Side-chain variants of a minibinder against a putative Vibrio cholerae aldolase

Target, putative 4-hydroxy-4-methyl-2-oxoglutarate aldolase of Vibrio cholerae serotype O1: MRDITPDLCDKYESQVTLLNLPLQNFGQRSAFWGEIVTVRCYHDNSKVRDVLSQNGKGKVLVVDGHGSCHKALMGDQLAILAIKNDWEGVIIYGAVRDVVAMSEMDLGIKALGTSPFKTEKRGAGQVNVTLTMQNQIVEPGDYLYADWNGILMSETALDVA

Starting minibinder, 90 residues: PSPAQRLRQERFAVLLEIAQRFGDDFVFYALSPVDDSQGYYYASGDGGDDDEGRPRYLSSEQAARLQALRSELAELQRIEAEEREAERRQ

Predicted starting complex, target first:
């Protein structure tokens, strides 16, 4: 368990922007950071799976699921895939499932909520597009720093002590 | 902020205006090279008749405003790219 974002705010105040979304924490990794990769999708996790299947070392996936908690975009199988491919964390503006299993996984996981229903996989969605969520921008290729205090973004990489 | 950082912030402001006036789906339409100047009925969701999959249509006035914002976005992206290239050469 580790706090990173307060010290980053103190040291890099002019370089950080808060991503203020009402997300809950589900993964065992309380602090995580990396280069932002984005997915935008609606009730279809095809692109989430495709992206998590790639090498994720030093990367955090941010998913704009339209804020829907009717169907989960990630369950335990995709979380295991993310760990296998070295992803630092996954942030979902939407729902996850299998949260008891996820609580034991060494992966950063934040989501708006949960749903026991899964999505379909119809191949829809967009990868590495700029996201807008609650009047806030997430730019792919920027850097993200997360813990239980919140989420910070920066155009340039920051030094995490 | 550097000139490139100021242009990036202007680009973000245009994206947020699109999101505020039309909704987040139209931000992705504005960024897509494939959805050029047609109606917006393919801009959202997986399709079908669910609440998020229904097509969205714009009035003539709304479409003109969105096209103006799209044009502004494209110009900002071009100038930002030129500024970053010039900074790299220095």
């Amino acid at each position: 368990m580790r706090d990173i974002t307060p010290d980053l705010c103190d040291k890099y105040e002019s370089q950080v922007t808060l991503l203020n979304l009402p997300l809950q924490n589900f993964g065992q990794r309380s602090a995580f950071w990396g280069e932002i990769v984005t997915v935008r999708c609606y009730h279809d996790n095809s692109k989430v799976r495709d992206v998590l299947s790639q090498n994720g070392k030093g990367k955090v996936l941010v998913v704009d699921g339209h804020g829907s908690c009717h169907k989960a975009l990630m369950g335990d199988q995709l979380a295991i895939l993310a760990i296998k491919n070295d992803w630092e964390g996954v942030i979902i503006y939407g729902a996850v499932r299998d949260v008891v299993a996820m609580s034991e996984m060494d992966l950063g996981i934040k989501a708006l909520g949960t749903s026991p229903f899964k999505t379909e996989k119809r191949g829809a969605g967009q990868v590495n597009v700029t996201l807008t969520m609650q009047n806030q921008i997430v730019e792919p290729g920027d850097y993200l720093y997360a813990d239980w205090n919140g989420i910070l973004m920066s155009e340039t990489a920051l030094d995490v002590a | 902020p550097s000139p490139a950082q100021r242009l990036r912030q202007e680009r973000f402001a245009v994206l947020l205006e699109i999101a505020q006036r039309f909704g987040d789906d139209f931000v992705f339409y504005a960024l897509s090279p494939v959805d050029d100047s047609q109606g917006y009925y393919y801009a959202s969701g997986d399709g079908g008749d669910d609440d998020e999959g229904r097509p969205r249509y714009l009035s003539s006035e709304q479409a003109a405003r969105l096209q103006a914002l799209r044009s502004e976005l494209a110009e900002l992206q071009r100038i930002e790219a030129e500024e970053r290239e010039a900074e790299r050469r220095q």

The site spans strands and loops of the target. On binder helix 1, F12, L15 and L16 gather around target I137, while R8 forms salt bridges with target D142 and E155, and R11 with target E139. On helix 2, D24 and V27 meet target T132, D25 pairs with target R40 and hydrogen-bonds to target H66, and F28 lies against target R40 and Q126. A binder loop reaches target Y42. All structures and outcomes are computed, and statements about binding describe predicted interface quality without experimental support.

Each candidate is built on, and compared with, the best design so far, called the parent.

L31N+D46K+E52V is predicted to bind far worse than the starting design. In the parent, E52 rests against target Y42, while L31 and D46 only graze the target. The candidate cannot be placed reliably, so no new contacts are available to explain the loss.

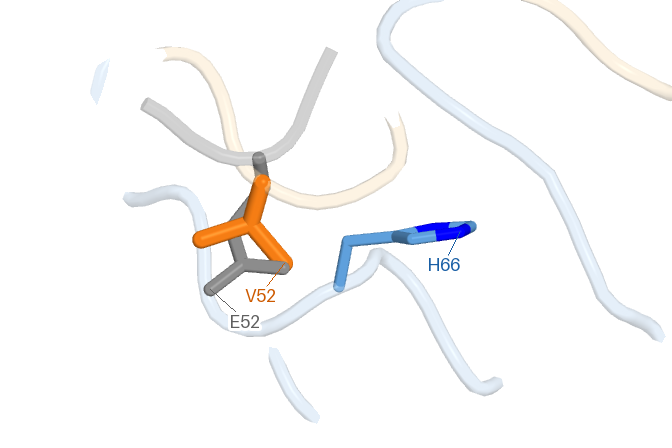
E52V near target H66, with the parent overlaid on the candidate; the old side chain is gray, the new one orange and target residues blue. The close-ups each come from a single predicted structure, whose polar contacts are dashed; the text counts only contacts that most of the models share.

A19Q+D24M+E52L is also a far poorer predicted binder, with no dependable binding geometry. Methionine cannot replace the hydrogen bond from D24 to target T132, which may contribute, although the other swaps could matter as much.

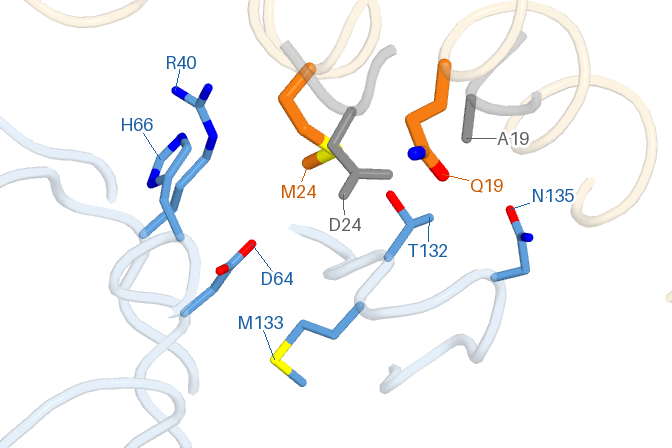
D24M and A19Q with target R40, H66, T132 and N135.

L15M+F28A is predicted to bind better and becomes the parent. Binder position 15 moves its contact from target I137 to T130, and A28 still touches target R40 but gives up Q126. Flexible methionine may fit this surface more easily, or removing the ring may relieve crowding; the pair does not separate these effects.

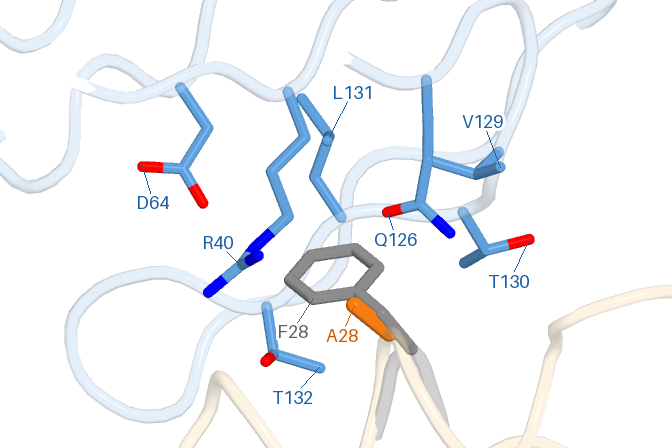
F28A with target R40, Q126, T130 and T132.

Q20R+F26A+G53M is predicted to stabilize the complex, and all three swaps are carried forward. Binder position 20 loses its hydrogen bond to target N135, and position 26 has no persistent contact before or after. M53 lays a nonpolar side chain against target Y42, where glycine offered none. Binder S44 also meets that ring, and the backbones of G47 and D50 gain hydrogen bonds to target H70 and Y42, respectively. A better-seated loop is a plausible source of the gain.

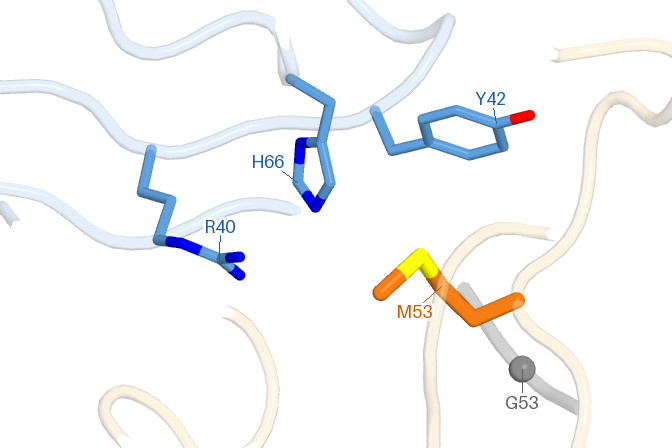
G53M with target R40, Y42 and H66.

M15Y+A28E is predicted to bind worse. Y15 keeps methionine's contacts with target T130 and I137, while E28 adds a salt bridge to target R40 and touches Q126. These contacts do not explain the decline, but they show that an added charge pair need not improve a design.

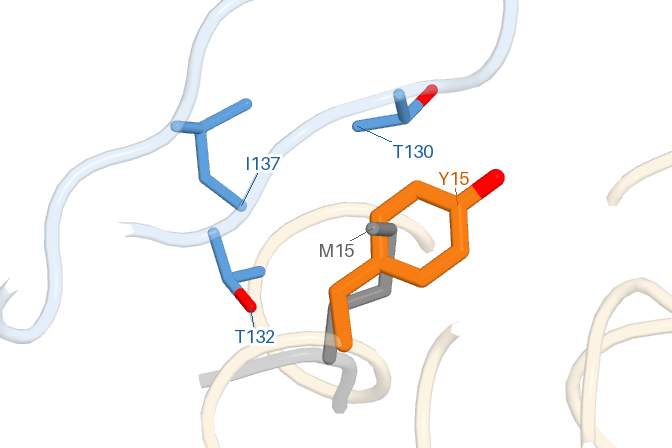
M15Y with target T130, T132 and I137.

Q5E+A19S+D50T is predicted to destabilize the complex severely, and its placement is uncertain. In the parent, the D50 backbone hydrogen-bonds to target Y42 and H43, a loop shape that branched threonine might disfavor. E5 could also bring negative charge near target E155.

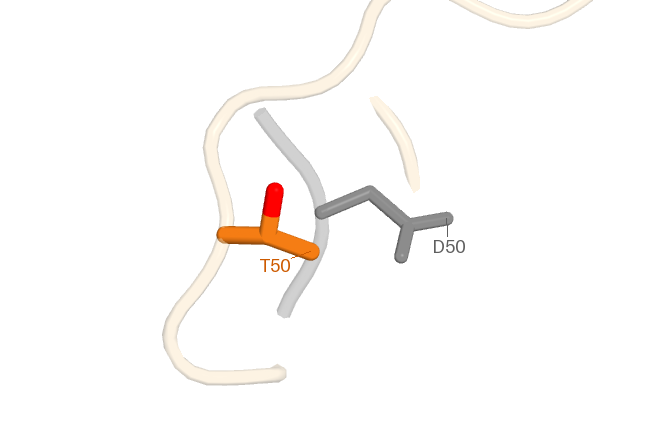
D50T, with the parent overlaid on the candidate.

D25H+E52R+M53F is predicted to bind far worse. H25 hydrogen-bonds to target R40 but lacks aspartate's salt bridge and its bond to target H66. R52 and F53 both engage target Y42, yet binder S44 and D50 lose contacts with that residue, and G47 releases target H70. The missing charge and a disturbed loop may both contribute.

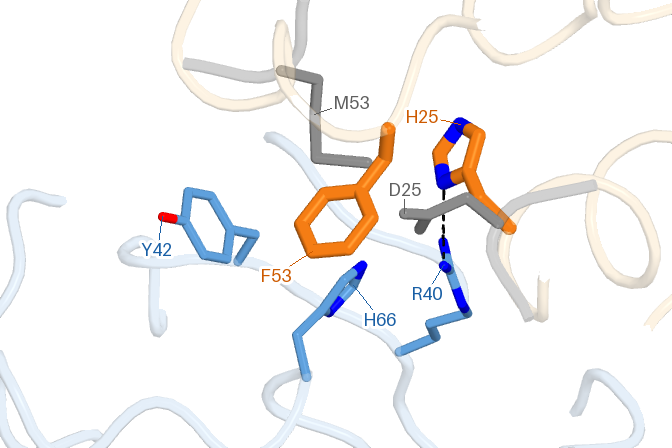
D25H and M53F with target R40, Y42 and H66.

S44A+I79L+E83A is a better predicted binder and becomes the parent. Binder A44 retains serine's contact with target Y42 and adds target H66, suggesting that a small nonpolar group suits these rings. Positions 79 and 83, on binder helix 3, make no lasting target contact, though an indirect effect remains possible.

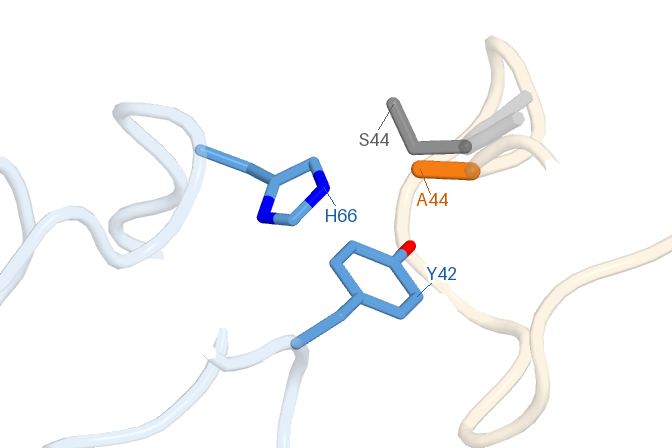
S44A with target Y42 and H66.

M15Y+L16Q+D51M is predicted to destabilize the complex. In the parent's loop, D51 forms salt bridges with target K71 and R122, despite lying near target E120. M51 sits against target H43 and H70 but cannot pair with those positive charges, a likely cost. Y15 also keeps only target T130, losing T132 and I137, while Q16 stays on target I137 and bonds to the N135 backbone.

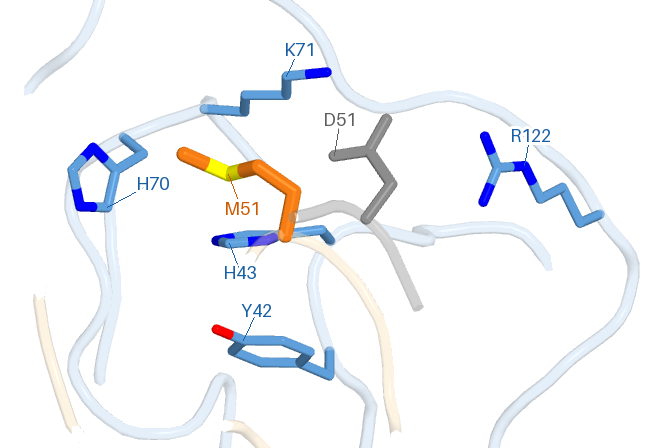
D51M with target H43, H70, K71 and R122.

F12K+G48D is a poorer predicted binder. K12 touches target I137 and E139 as phenylalanine did, and D48 gains a hydrogen bond to target H70. However, binder M15 loses target T132 and L31 loses target T130. Lysine may cover the nonpolar patch less well than a ring.

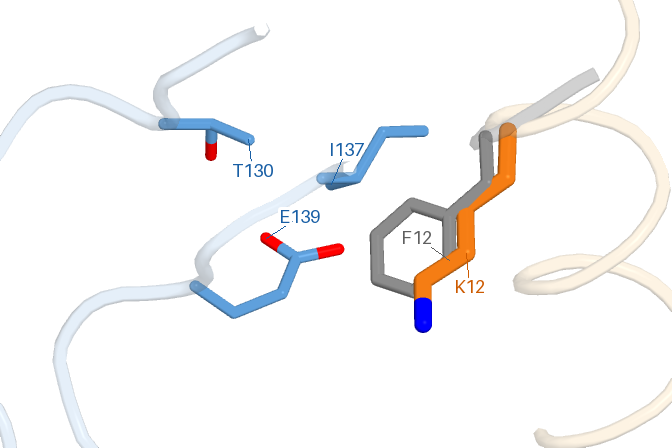
F12K with target T130, I137 and E139.

With M15H+D25Q+L31Q, predicted binding is far worse. Neutral Q25 preserves the hydrogen bond to target H66 but not the salt bridge to target R40. H15 no longer reaches target T132, and Q31 leaves target T130. Weaker charge pairing and reduced nonpolar contact are both reasonable explanations.

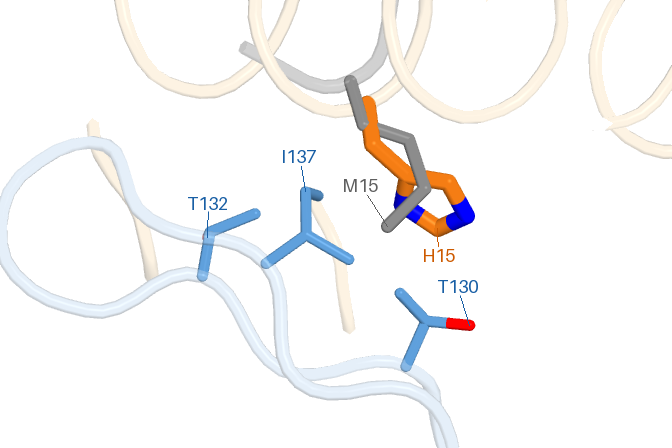
M15H with target T130, T132 and I137.

D25W+D50T+D51Y is predicted to destabilize the complex greatly. W25 makes no persistent contact, and T50 loses the backbone bonds to target Y42 and H43. Y51 spreads across target Y42, H43, D44, E120 and R122, but this broad contact apparently cannot offset the losses, which include the salt bridges to target R40, K71 and R122.

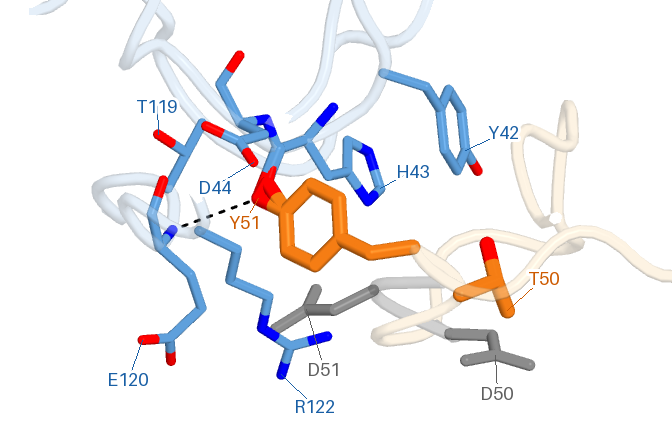
D51Y and D50T with target Y42, H43, D44, E120 and R122, the parent overlaid on the candidate.

R11T+L16Q+G47H is a far poorer predicted binder, with no trustworthy docked arrangement. The swaps remove a charged partner of target E139, make a contact with target I137 polar, and replace the glycine whose backbone bonds to target H70. Any of these could be responsible.

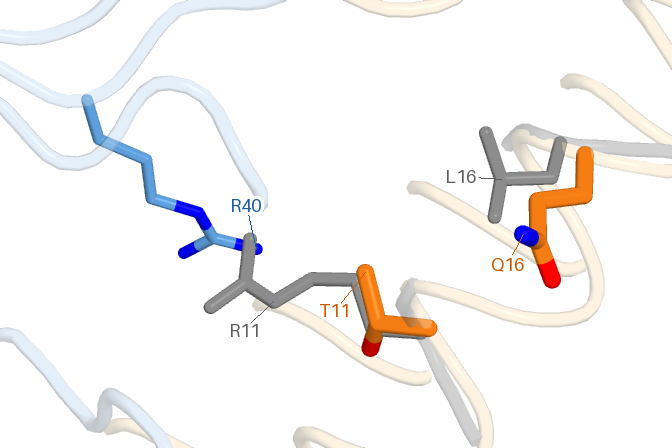
L16Q and R11T with target R40, the parent overlaid on the candidate.

F12T+V27H is predicted to bind far worse. The smaller T12 touches target I137 but not E139, and H27 trades valine's contact with target T132 for a hydrogen bond to target R40. Binder M15, A28 and L31 lose contacts too, suggesting that both helices sit less snugly.

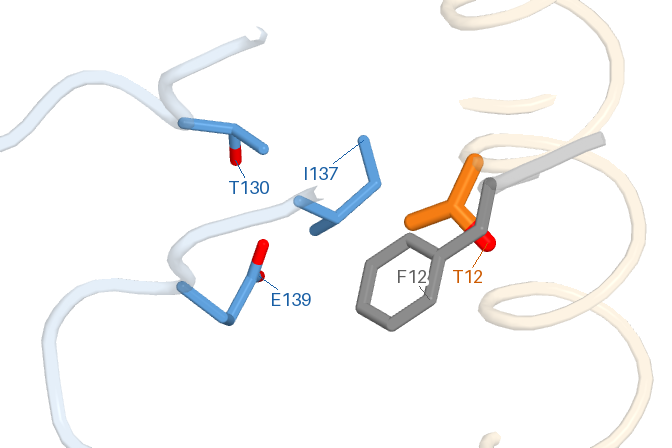
F12T with target T130, I137 and E139.

E10R+F12R+M53G is predicted to bind worse, and the binder shifts on the target. Position 10 stays out of steady contact, while R12 keeps target I137 and gains a salt bridge to target E139. Binder positions 53, 44 and 50 all lose contacts with target Y42, consistent with methionine helping to seat the loop.

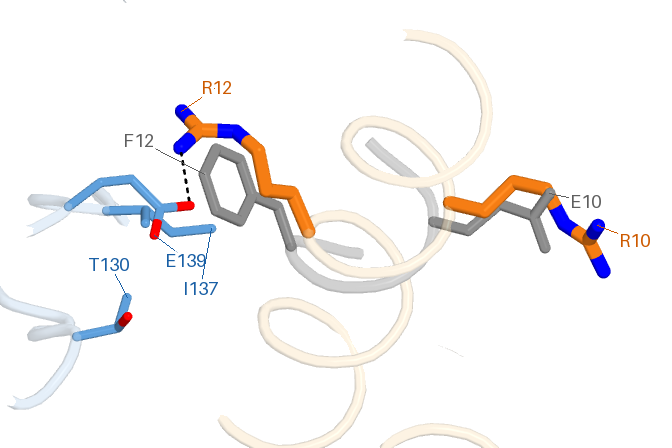
F12R and E10R with target T130, I137 and E139.

F12R+V27A+G48D is predicted to destabilize the complex. R12 again pairs with target E139, and D48 bonds to target H70. However, A27 only brushes target T132, and binder M15 and L31 lose packing contacts. The added polar interactions seem a poor exchange for that close fit.

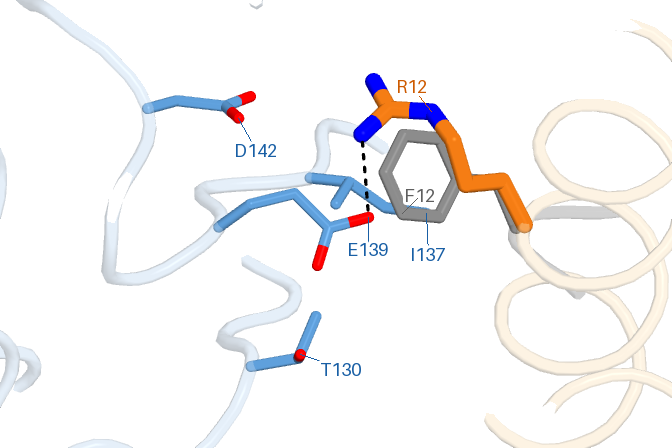
F12R with target T130, I137, E139 and D142.

The best design overall carries L15M+Q20R+F26A+F28A+S44A+G53M+I79L+E83A. Its interface is modelled with confidence, and it is predicted to bind far better than the start.

Final sequence: PSPAQRLRQERFAVMLEIARRFGDDAVAYALSPVDDSQGYYYAAGDGGDDDEMRPRYLSSEQAARLQALRSELAELQRLEAEAREAERRQ

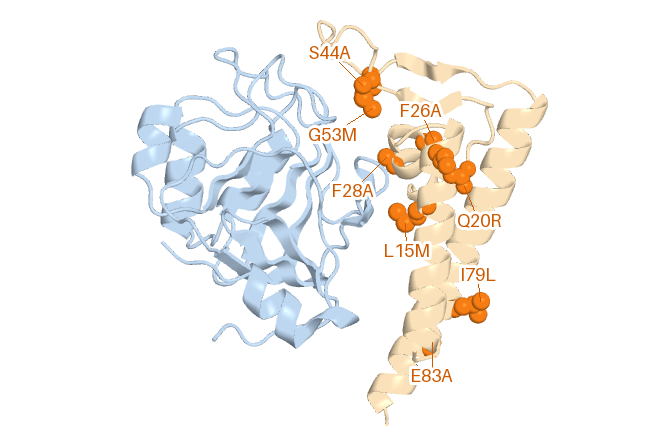
The final complex, with the target pale blue, the binder pale orange and side chains that differ from the start as orange spheres.

Against this target, the predictions favor nonpolar cover of target T130, T132 and I137, supplied by binder F12, M15, L16, V27 and L31, with a small A28 beside target R40. They also favor complementary charges around that patch: binder D25 for target R40, D51 for target K71 and R122, and R8 and R11 for target E139, D142 and E155. Binder D24 adds a hydrogen bond to target T132. In the binder loop, the preferred arrangement places A44 and M53 against target Y42 and preserves the backbone hydrogen bonds of G47 and D50.

The predictions disfavor candidates that remove the charge at binder position 25 or 51, put a polar or charged residue at 12 or 16, place a ring at 15, or disturb the loop, even when new hydrogen bonds or salt bridges appear. Because every candidate combines swaps, these preferences for individual positions remain inferences.